# Reshaping an antibody Fv against RimP

The target was ribosome maturation factor RimP from Vulcanisaeta, or possibly one domain of that protein.

Target sequence: MKSSLIQRELKALVDGVLKSLEVKSLRYTRVSVRDSKQGLEVSIKIYLESPIRFNSISEVIKVLTSKYGIAPSDIMIYAPHTRAIKLLFTLKR

The site spanned several strands, their neighbouring loops and one side of a helix. The binder was an antibody Fv, made of a VH and a VL domain.

Starting binder: VH: QVQLVQSGAEVKKPGSSVKVSCKASGGTADTYILHWVRQAPGQGLEWMGGIYTLNGFTDYNQRFKGRVTITADESTSTAYMELSSLRSEDTAVYYCARSDLVGDSEGAMTYWGQGTLVTVSS VL: DIVMTQTPLSLSVTPGQPASISCRSSQSLLDDDDYNLLHWYLQKPGQSPQLLIYFSSNRFSGVPDRFSGSGSGTDFTLKISRVEAEDVGVYYCMQSFQVPETFGQGTKLEIK

Modelled complex:
Amino acid sequence: MKSSLIQRELKALVDGVLKSLEVKSLRYTRVSVRDSKQGLEVSIKIYLESPIRFNSISEVIKVLTSKYGIAPSDIMIYAPHTRAIKLLFTLKR
Amino acid sequence: QVQLVQSGAEVKKPGSSVKVSCKASGGTADTYILHWVRQAPGQGLEWMGGIYTLNGFTDYNQRFKGRVTITADESTSTAYMELSSLRSEDTAVYYCARSDLVGDSEGAMTYWGQGTLVTVSS
Amino acid sequence: DIVMTQTPLSLSVTPGQPASISCRSSQSLLDDDDYNLLHWYLQKPGQSPQLLIYFSSNRFSGVPDRFSGSGSGTDFTLKISRVEAEDVGVYYCMQSFQVPETFGQGTKLEIK
């Protein structure tokens, strides 16, 4: 499967959006992709030095839903710790 | 293939500063961290700090108490480490190393420079 | 700081025999995506370190399959199934879980 290719594509996409919005609190992003019965399970972590505007997150989500044909309702979000935002979704087979 | 080439050996007096360069060639447009790791004679590896290529953010090992400054020049693909207020204990080989933030081995230091010997003596 | 403790610090092995190196961390290295952020490096005499194993158990490209890594959380092991002359050098474990990144003390492997 093309998990490493998708990992690179997703990271470039997310980094591109956040850089174009000039998100100064951004440290870096990490993307992990795991194969499962439901498809490719994607975890995107956005590491931050300070708060991020919701608009920045909504723009990332818009680009992800447009590029991969997923609905916003299929994306889970939470903070695994105080300096990160984590987005979770599955790319179906 | 990424190659990291460092500047040459230096001999310095206590109290002075040294600036070591690390030029990257080859490789992709991926974001990465450029680390500095040192090794005193006969000793193990000690992480000094790193710089994130996405935005220039830096992390430092607090053991150096602000004596280390890491910078990068994207136009020349060159990173620099400056160590100030040199002491004889700073005599070591200084390595740059790259960890990618994407790919199979992300987070691990995949590419290493050849090392730069810095000798601090009166 | 996360303290990385290697045992043994020195190892002398007859060619063709196995070798095992232990690395313990002072806190768990397992992240929220279930990756162990623990890596193994070899520094051959006169050379820069080179990556052997990443994420506890994954061999880096070009590393012989006689090298294997295992472990999770705080306890990790590097094994060499049949030691060869080219395997001499110092082995380091390293954590990338948190800043400052830290190395074990190193394990020097020699041929008997």

Binder residues carry a VH or VL label, and unlabelled residues belong to RimP. Numbering runs sequentially along each chain. All structures and binding effects described here were computed, and none was measured. Each step began from the best design so far, called the parent sequence.

## Step 1: VH T31N

VH T31, in CDR-H1, hydrogen-bonded to K11. With the parent sequence as the baseline, asparagine left predicted affinity about level and was not kept.

The new amide bonded to the R27 backbone instead. Elsewhere, VH F57 and VL Y35 gained packing while VH D30 and VH L54 lost contacts, so the changes may have cancelled out.

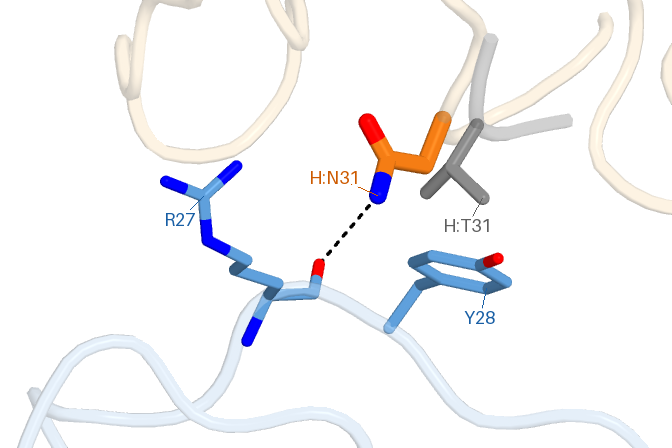
VH T31N near R27 and Y28, with the old binder laid onto the new pose, the old side chain gray, the new one orange and target residues blue. In every panel, a dashed line is a polar contact in that particular model; the description keeps to bonds found in a majority of the models.

## Step 2: VL D32L

VL D32, in CDR-L1, formed salt bridges with K45 and K86, rested against K45 and P80, and made a backbone hydrogen bond to K86. Compared with the parent sequence, the leucine variant was predicted to bind far more weakly.

No reliable pose emerged. Leucine is close to aspartate in size but uncharged, so it probably left the lysines without a partner.

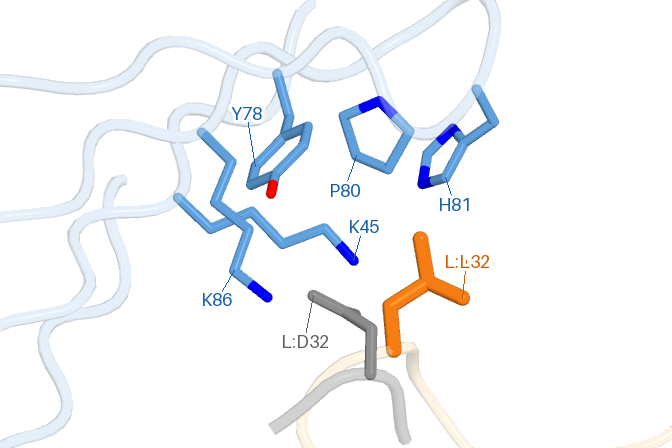
VL D32L beside K45, P80 and K86.

## Step 3: VL Y35S

VL Y35, also in CDR-L1, lay against S32. Replacing it with serine made modelled binding much worse.

The variant could not be placed with confidence. Serine keeps a hydroxyl but lacks the ring, which suggests that tyrosine's reach and broad surface mattered.

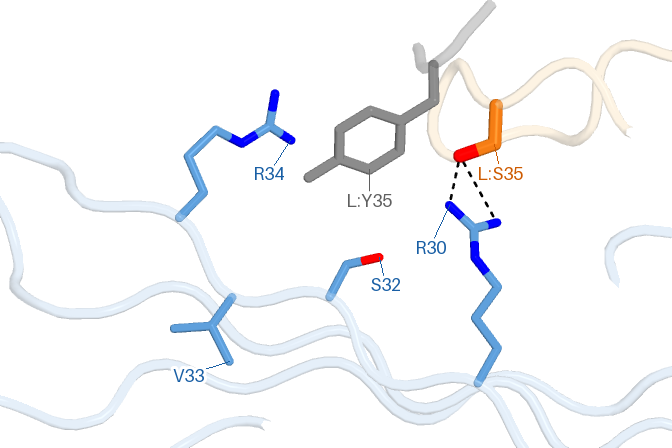
VL Y35S beside R30, S32 and R34.

## Step 4: VH G107L

VH G107, in CDR-H3, had no lasting contact with RimP. I'd call leucine here a winner for predicted binding, by a large margin, and it entered the parent sequence.

The new side chain packed against R30. Arginine has a hydrocarbon stem beneath its charged tip, and leucine may have covered surface that glycine could not reach. It may also have made the loop less flexible.

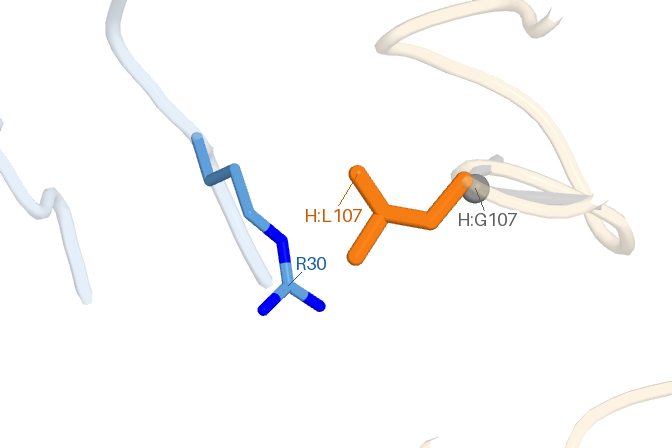
VH G107L beside R30.

## Step 5: VH S99A

VH S99, in CDR-H3, did not consistently touch the target. Alanine kept computed affinity near the parent sequence's baseline, and serine stayed.

Alanine found no target partner either, so the hydroxyl apparently contributed little.

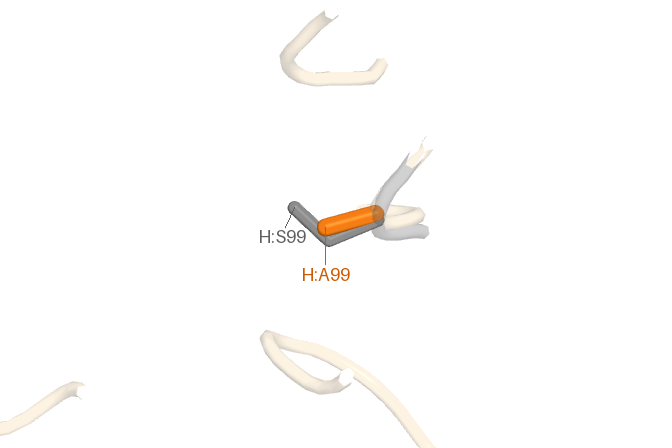
VH S99A, with no target residue close enough to draw.

## Step 6: VH V102D and VL S96T

VH V102, in CDR-H3, leaned on Q7, R8 and K11, whereas VL S96, in CDR-L3, had no regular target partner. The double variant was predicted to bind more tightly than the parent sequence, and both replacements were carried forward.

VH D102 formed a salt bridge with K11, although it also approached the like-charged D15. VL T96 stayed out of contact. VH N55 traded its bond to the R27 backbone for bonds to the V23 and K24 backbones, and VH D30 lost its salt bridge with R8. The new pairings plausibly helped, but neither replacement was tested alone.

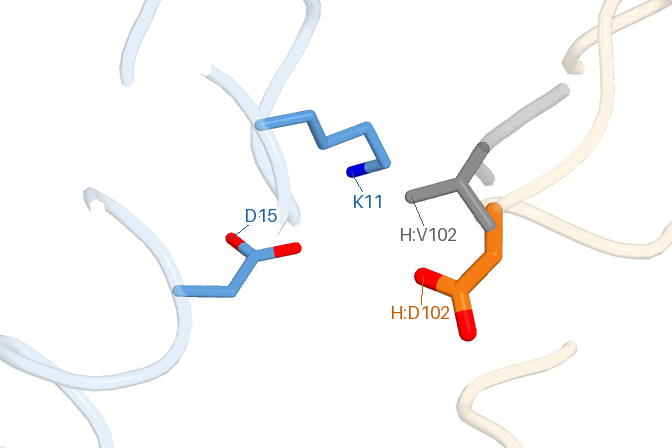
VH V102D near K11 and D15, with the old binder laid onto the new pose.

## Step 7: VH Y52F

VH Y52, in CDR-H2, sat against R27 and Y28. Phenylalanine made little difference to expected binding and was not adopted.

Its ring touched the same residues, suggesting that the hydroxyl was dispensable. Elsewhere, VL D33 gained a salt bridge with R30, while VH L54 and VH E106 lost contacts.

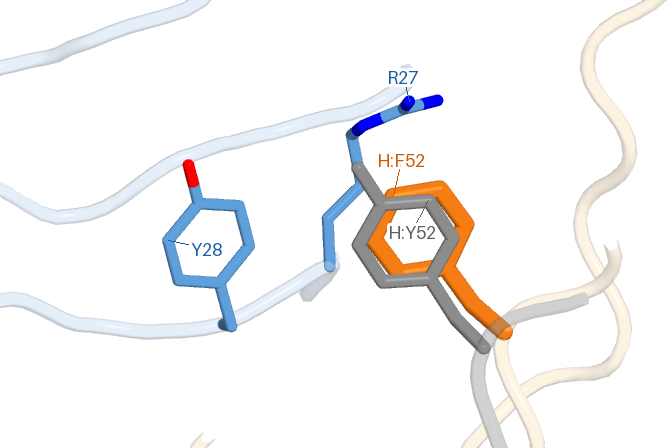
VH Y52F beside R27 and Y28.

## Step 8: VH S99A

VH S99, still without a steady target contact, was changed to alanine in the updated parent sequence. I'd call this replacement roughly neutral for predicted binding, and it was again set aside.

Alanine remained out of contact. VH L107 gained packing against Y28 and R30 as VH E106 let go of Y28, perhaps an even exchange.

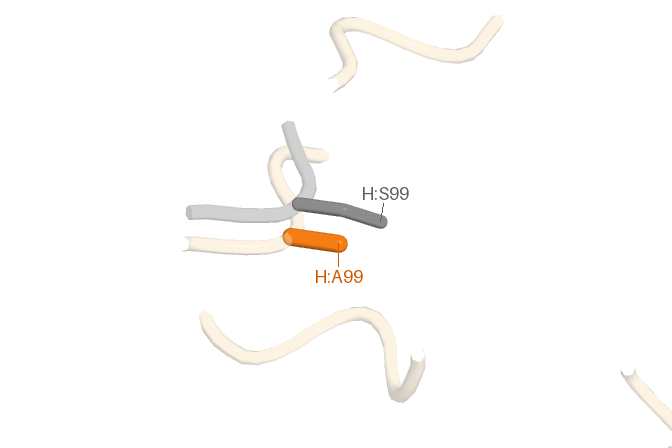
VH S99A, with no target residue within drawing range.

## Step 9: VH L107W

VH L107 only grazed Y28 in the parent sequence's model. Against that baseline, tryptophan sharply lowered predicted affinity.

Tryptophan both packed against Y28 and hydrogen-bonded to it, but VH N55 lost its hold on V23 and K24. The bulky ring may have shifted the binder, gaining local contacts at the expense of those in CDR-H2.

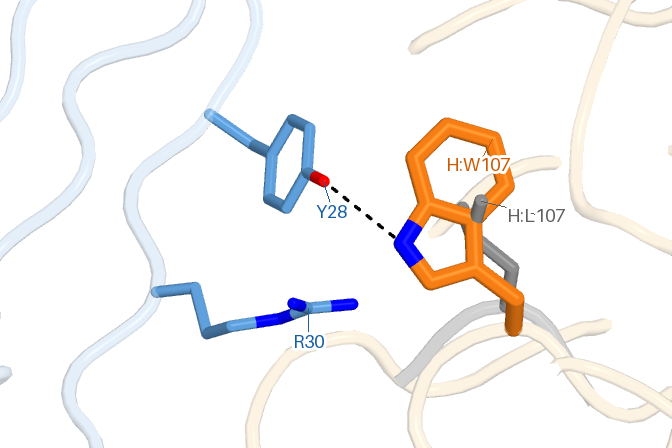
VH L107W beside Y28 and R30.

## Step 10: VH Y52M and VL D33Y

VH Y52 rested on R27 and Y28. VL D33, in CDR-L1, formed salt bridges with K45 and K86, a hydrogen bond to S43 and a backbone hydrogen bond to R34. With methionine and tyrosine in their respective places, the variant was expected to bind far more weakly than the parent sequence.

There was no trustworthy pose to inspect. Losing the VH ring, exchanging the VL charge for bulk, or both could have been responsible.

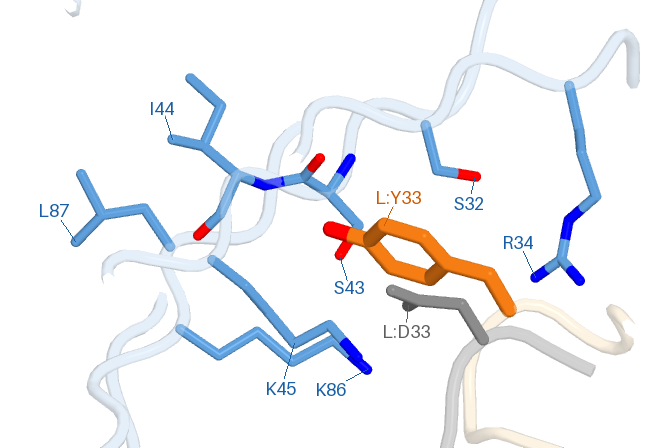
VL D33Y near R34, S43, K45 and K86, with the variant laid onto the earlier design's pose.

## Step 11: VH I33V

VH I33, in CDR-H1, made no persistent contact with RimP. Shortening it to valine improved modelled binding, and this variant became the parent sequence.

Valine did not engage the target either. VL D33 gained a salt bridge with R30, while VL D31 lost its bridge with K45 and VH E106 lost some contacts. These shifts did not clearly explain the gain, which may have been indirect.

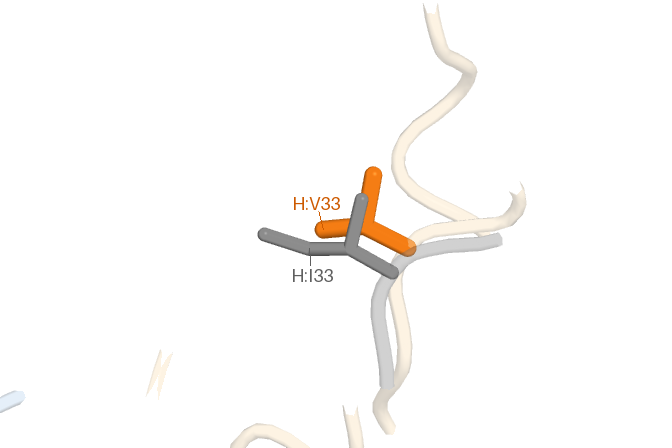
VH I33V, with no target residue near enough to show.

## Step 12: VH G56R

VH G56, in CDR-H2, lacked a stable target contact. I'd call arginine here about neutral for computed binding, so glycine was retained.

Even this long side chain found no partner on RimP, possibly because it pointed into solvent.

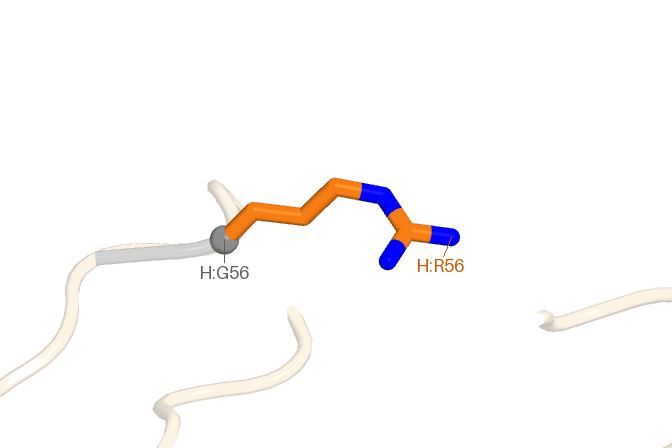
VH G56R, with no target residue close enough to draw.

## Step 13: VH E106G and VL D31T

VH E106, in CDR-H3, and VL D31, in CDR-L1, both formed salt bridges with R30, and the glutamate also lay against Y28. Relative to the parent sequence, the paired replacements greatly lowered predicted affinity.

The variant's pose was uncertain. Withdrawing both acids from R30 was a likely cause, although their separate contributions remained unknown.

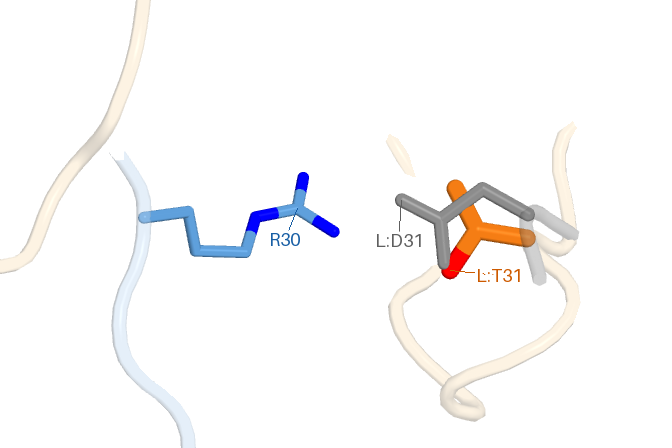
VL D31T near R30, with the variant laid onto the earlier design's pose.

## Step 14: VH L54I and VL D34G

VH L54, in CDR-H2, touched K19 and L26. VL D34, in CDR-L1, had initially paired with R34 but by now had no steady partner. The double variant was predicted to bind more weakly than the parent sequence.

Isoleucine kept leucine's contacts and glycine made none. VH Y52 gained a hydrogen bond to R27, but VL D32 and VL D33 lost theirs to K86 and S43, respectively. Glycine may have loosened CDR-L1, though isoleucine's different branching could also have contributed.

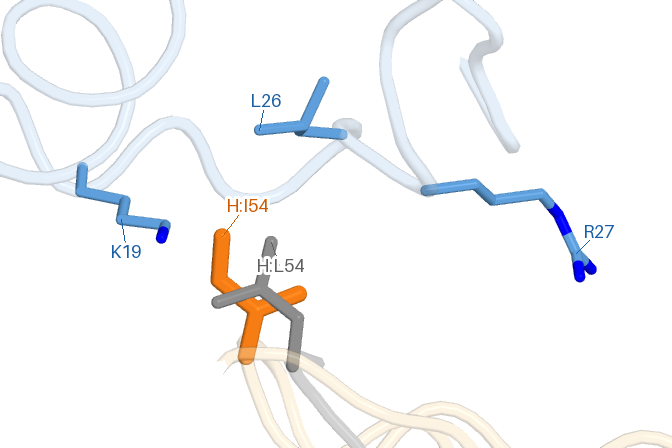
VH L54I beside K19, L26 and R27.

## Step 15: VL D33S

VL D33 now formed salt bridges with R30 and K86 and hydrogen-bonded to S43. Serine made expected binding much worse.

It managed only a hydrogen bond to K86, and VH N55 lost contact with K24. A short, neutral side chain apparently could not stand in for a carboxylate between basic residues.

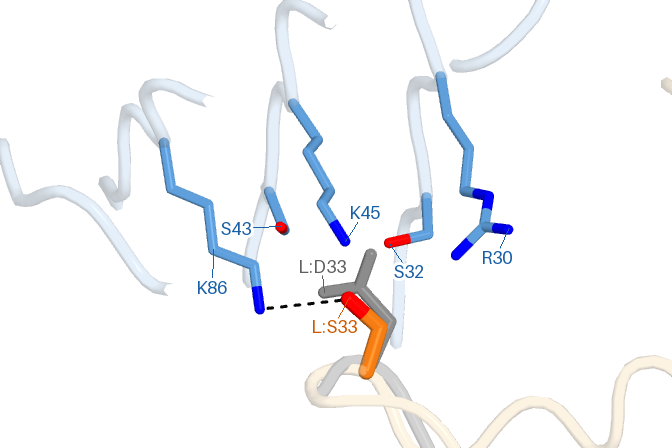
VL D33S beside R30, S43, K45 and K86.

## The resulting design

The best design was the parent sequence established in step 11. It carried VH I33V, VH V102D, VH G107L and VL S96T, and was predicted to bind far better than the starting Fv, with a confidently modelled interface.

Final binder: VH: QVQLVQSGAEVKKPGSSVKVSCKASGGTADTYVLHWVRQAPGQGLEWMGGIYTLNGFTDYNQRFKGRVTITADESTSTAYMELSSLRSEDTAVYYCARSDLDGDSELAMTYWGQGTLVTVSS VL: DIVMTQTPLSLSVTPGQPASISCRSSQSLLDDDDYNLLHWYLQKPGQSPQLLIYFSSNRFSGVPDRFSGSGSGTDFTLKISRVEAEDVGVYYCMQTFQVPETFGQGTKLEIK

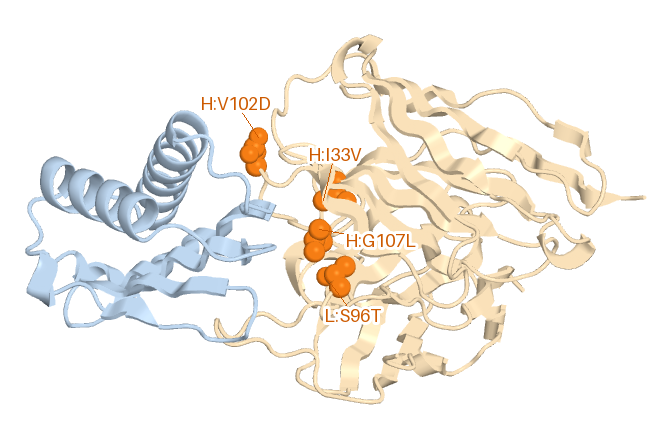
The whole final complex, with RimP pale blue, the binder pale orange and side chains that differ from the start as orange spheres.

## What RimP wants from a binder

The predictions favored acidic side chains facing R30, K45 and K86. Single replacements supported this at VL D32 and VL D33, while VL D31 and VH E106 were tested only together. Nearby, the models preferred tyrosine to serine at VL 35, and medium-sized leucine to either glycine or tryptophan at VH 107.

Against R27 and Y28, either tyrosine or phenylalanine served at VH 52. VH N55 bonded to the backbone of the V23–L26 loop, VH F57 packed alongside, and VH D59 paired with R27, though these were never varied. The predictions also favored valine at VH 33 and the combination of VH D102 with VL T96, and were largely indifferent to the replacements tried at VH 31, VH 56 and VH 99.

The changes to avoid, by these predictions, were neutralizing the acids that faced the basic patch, removing the ring at VL 35, overfilling VH 107, and combining VH L54I with VL D34G.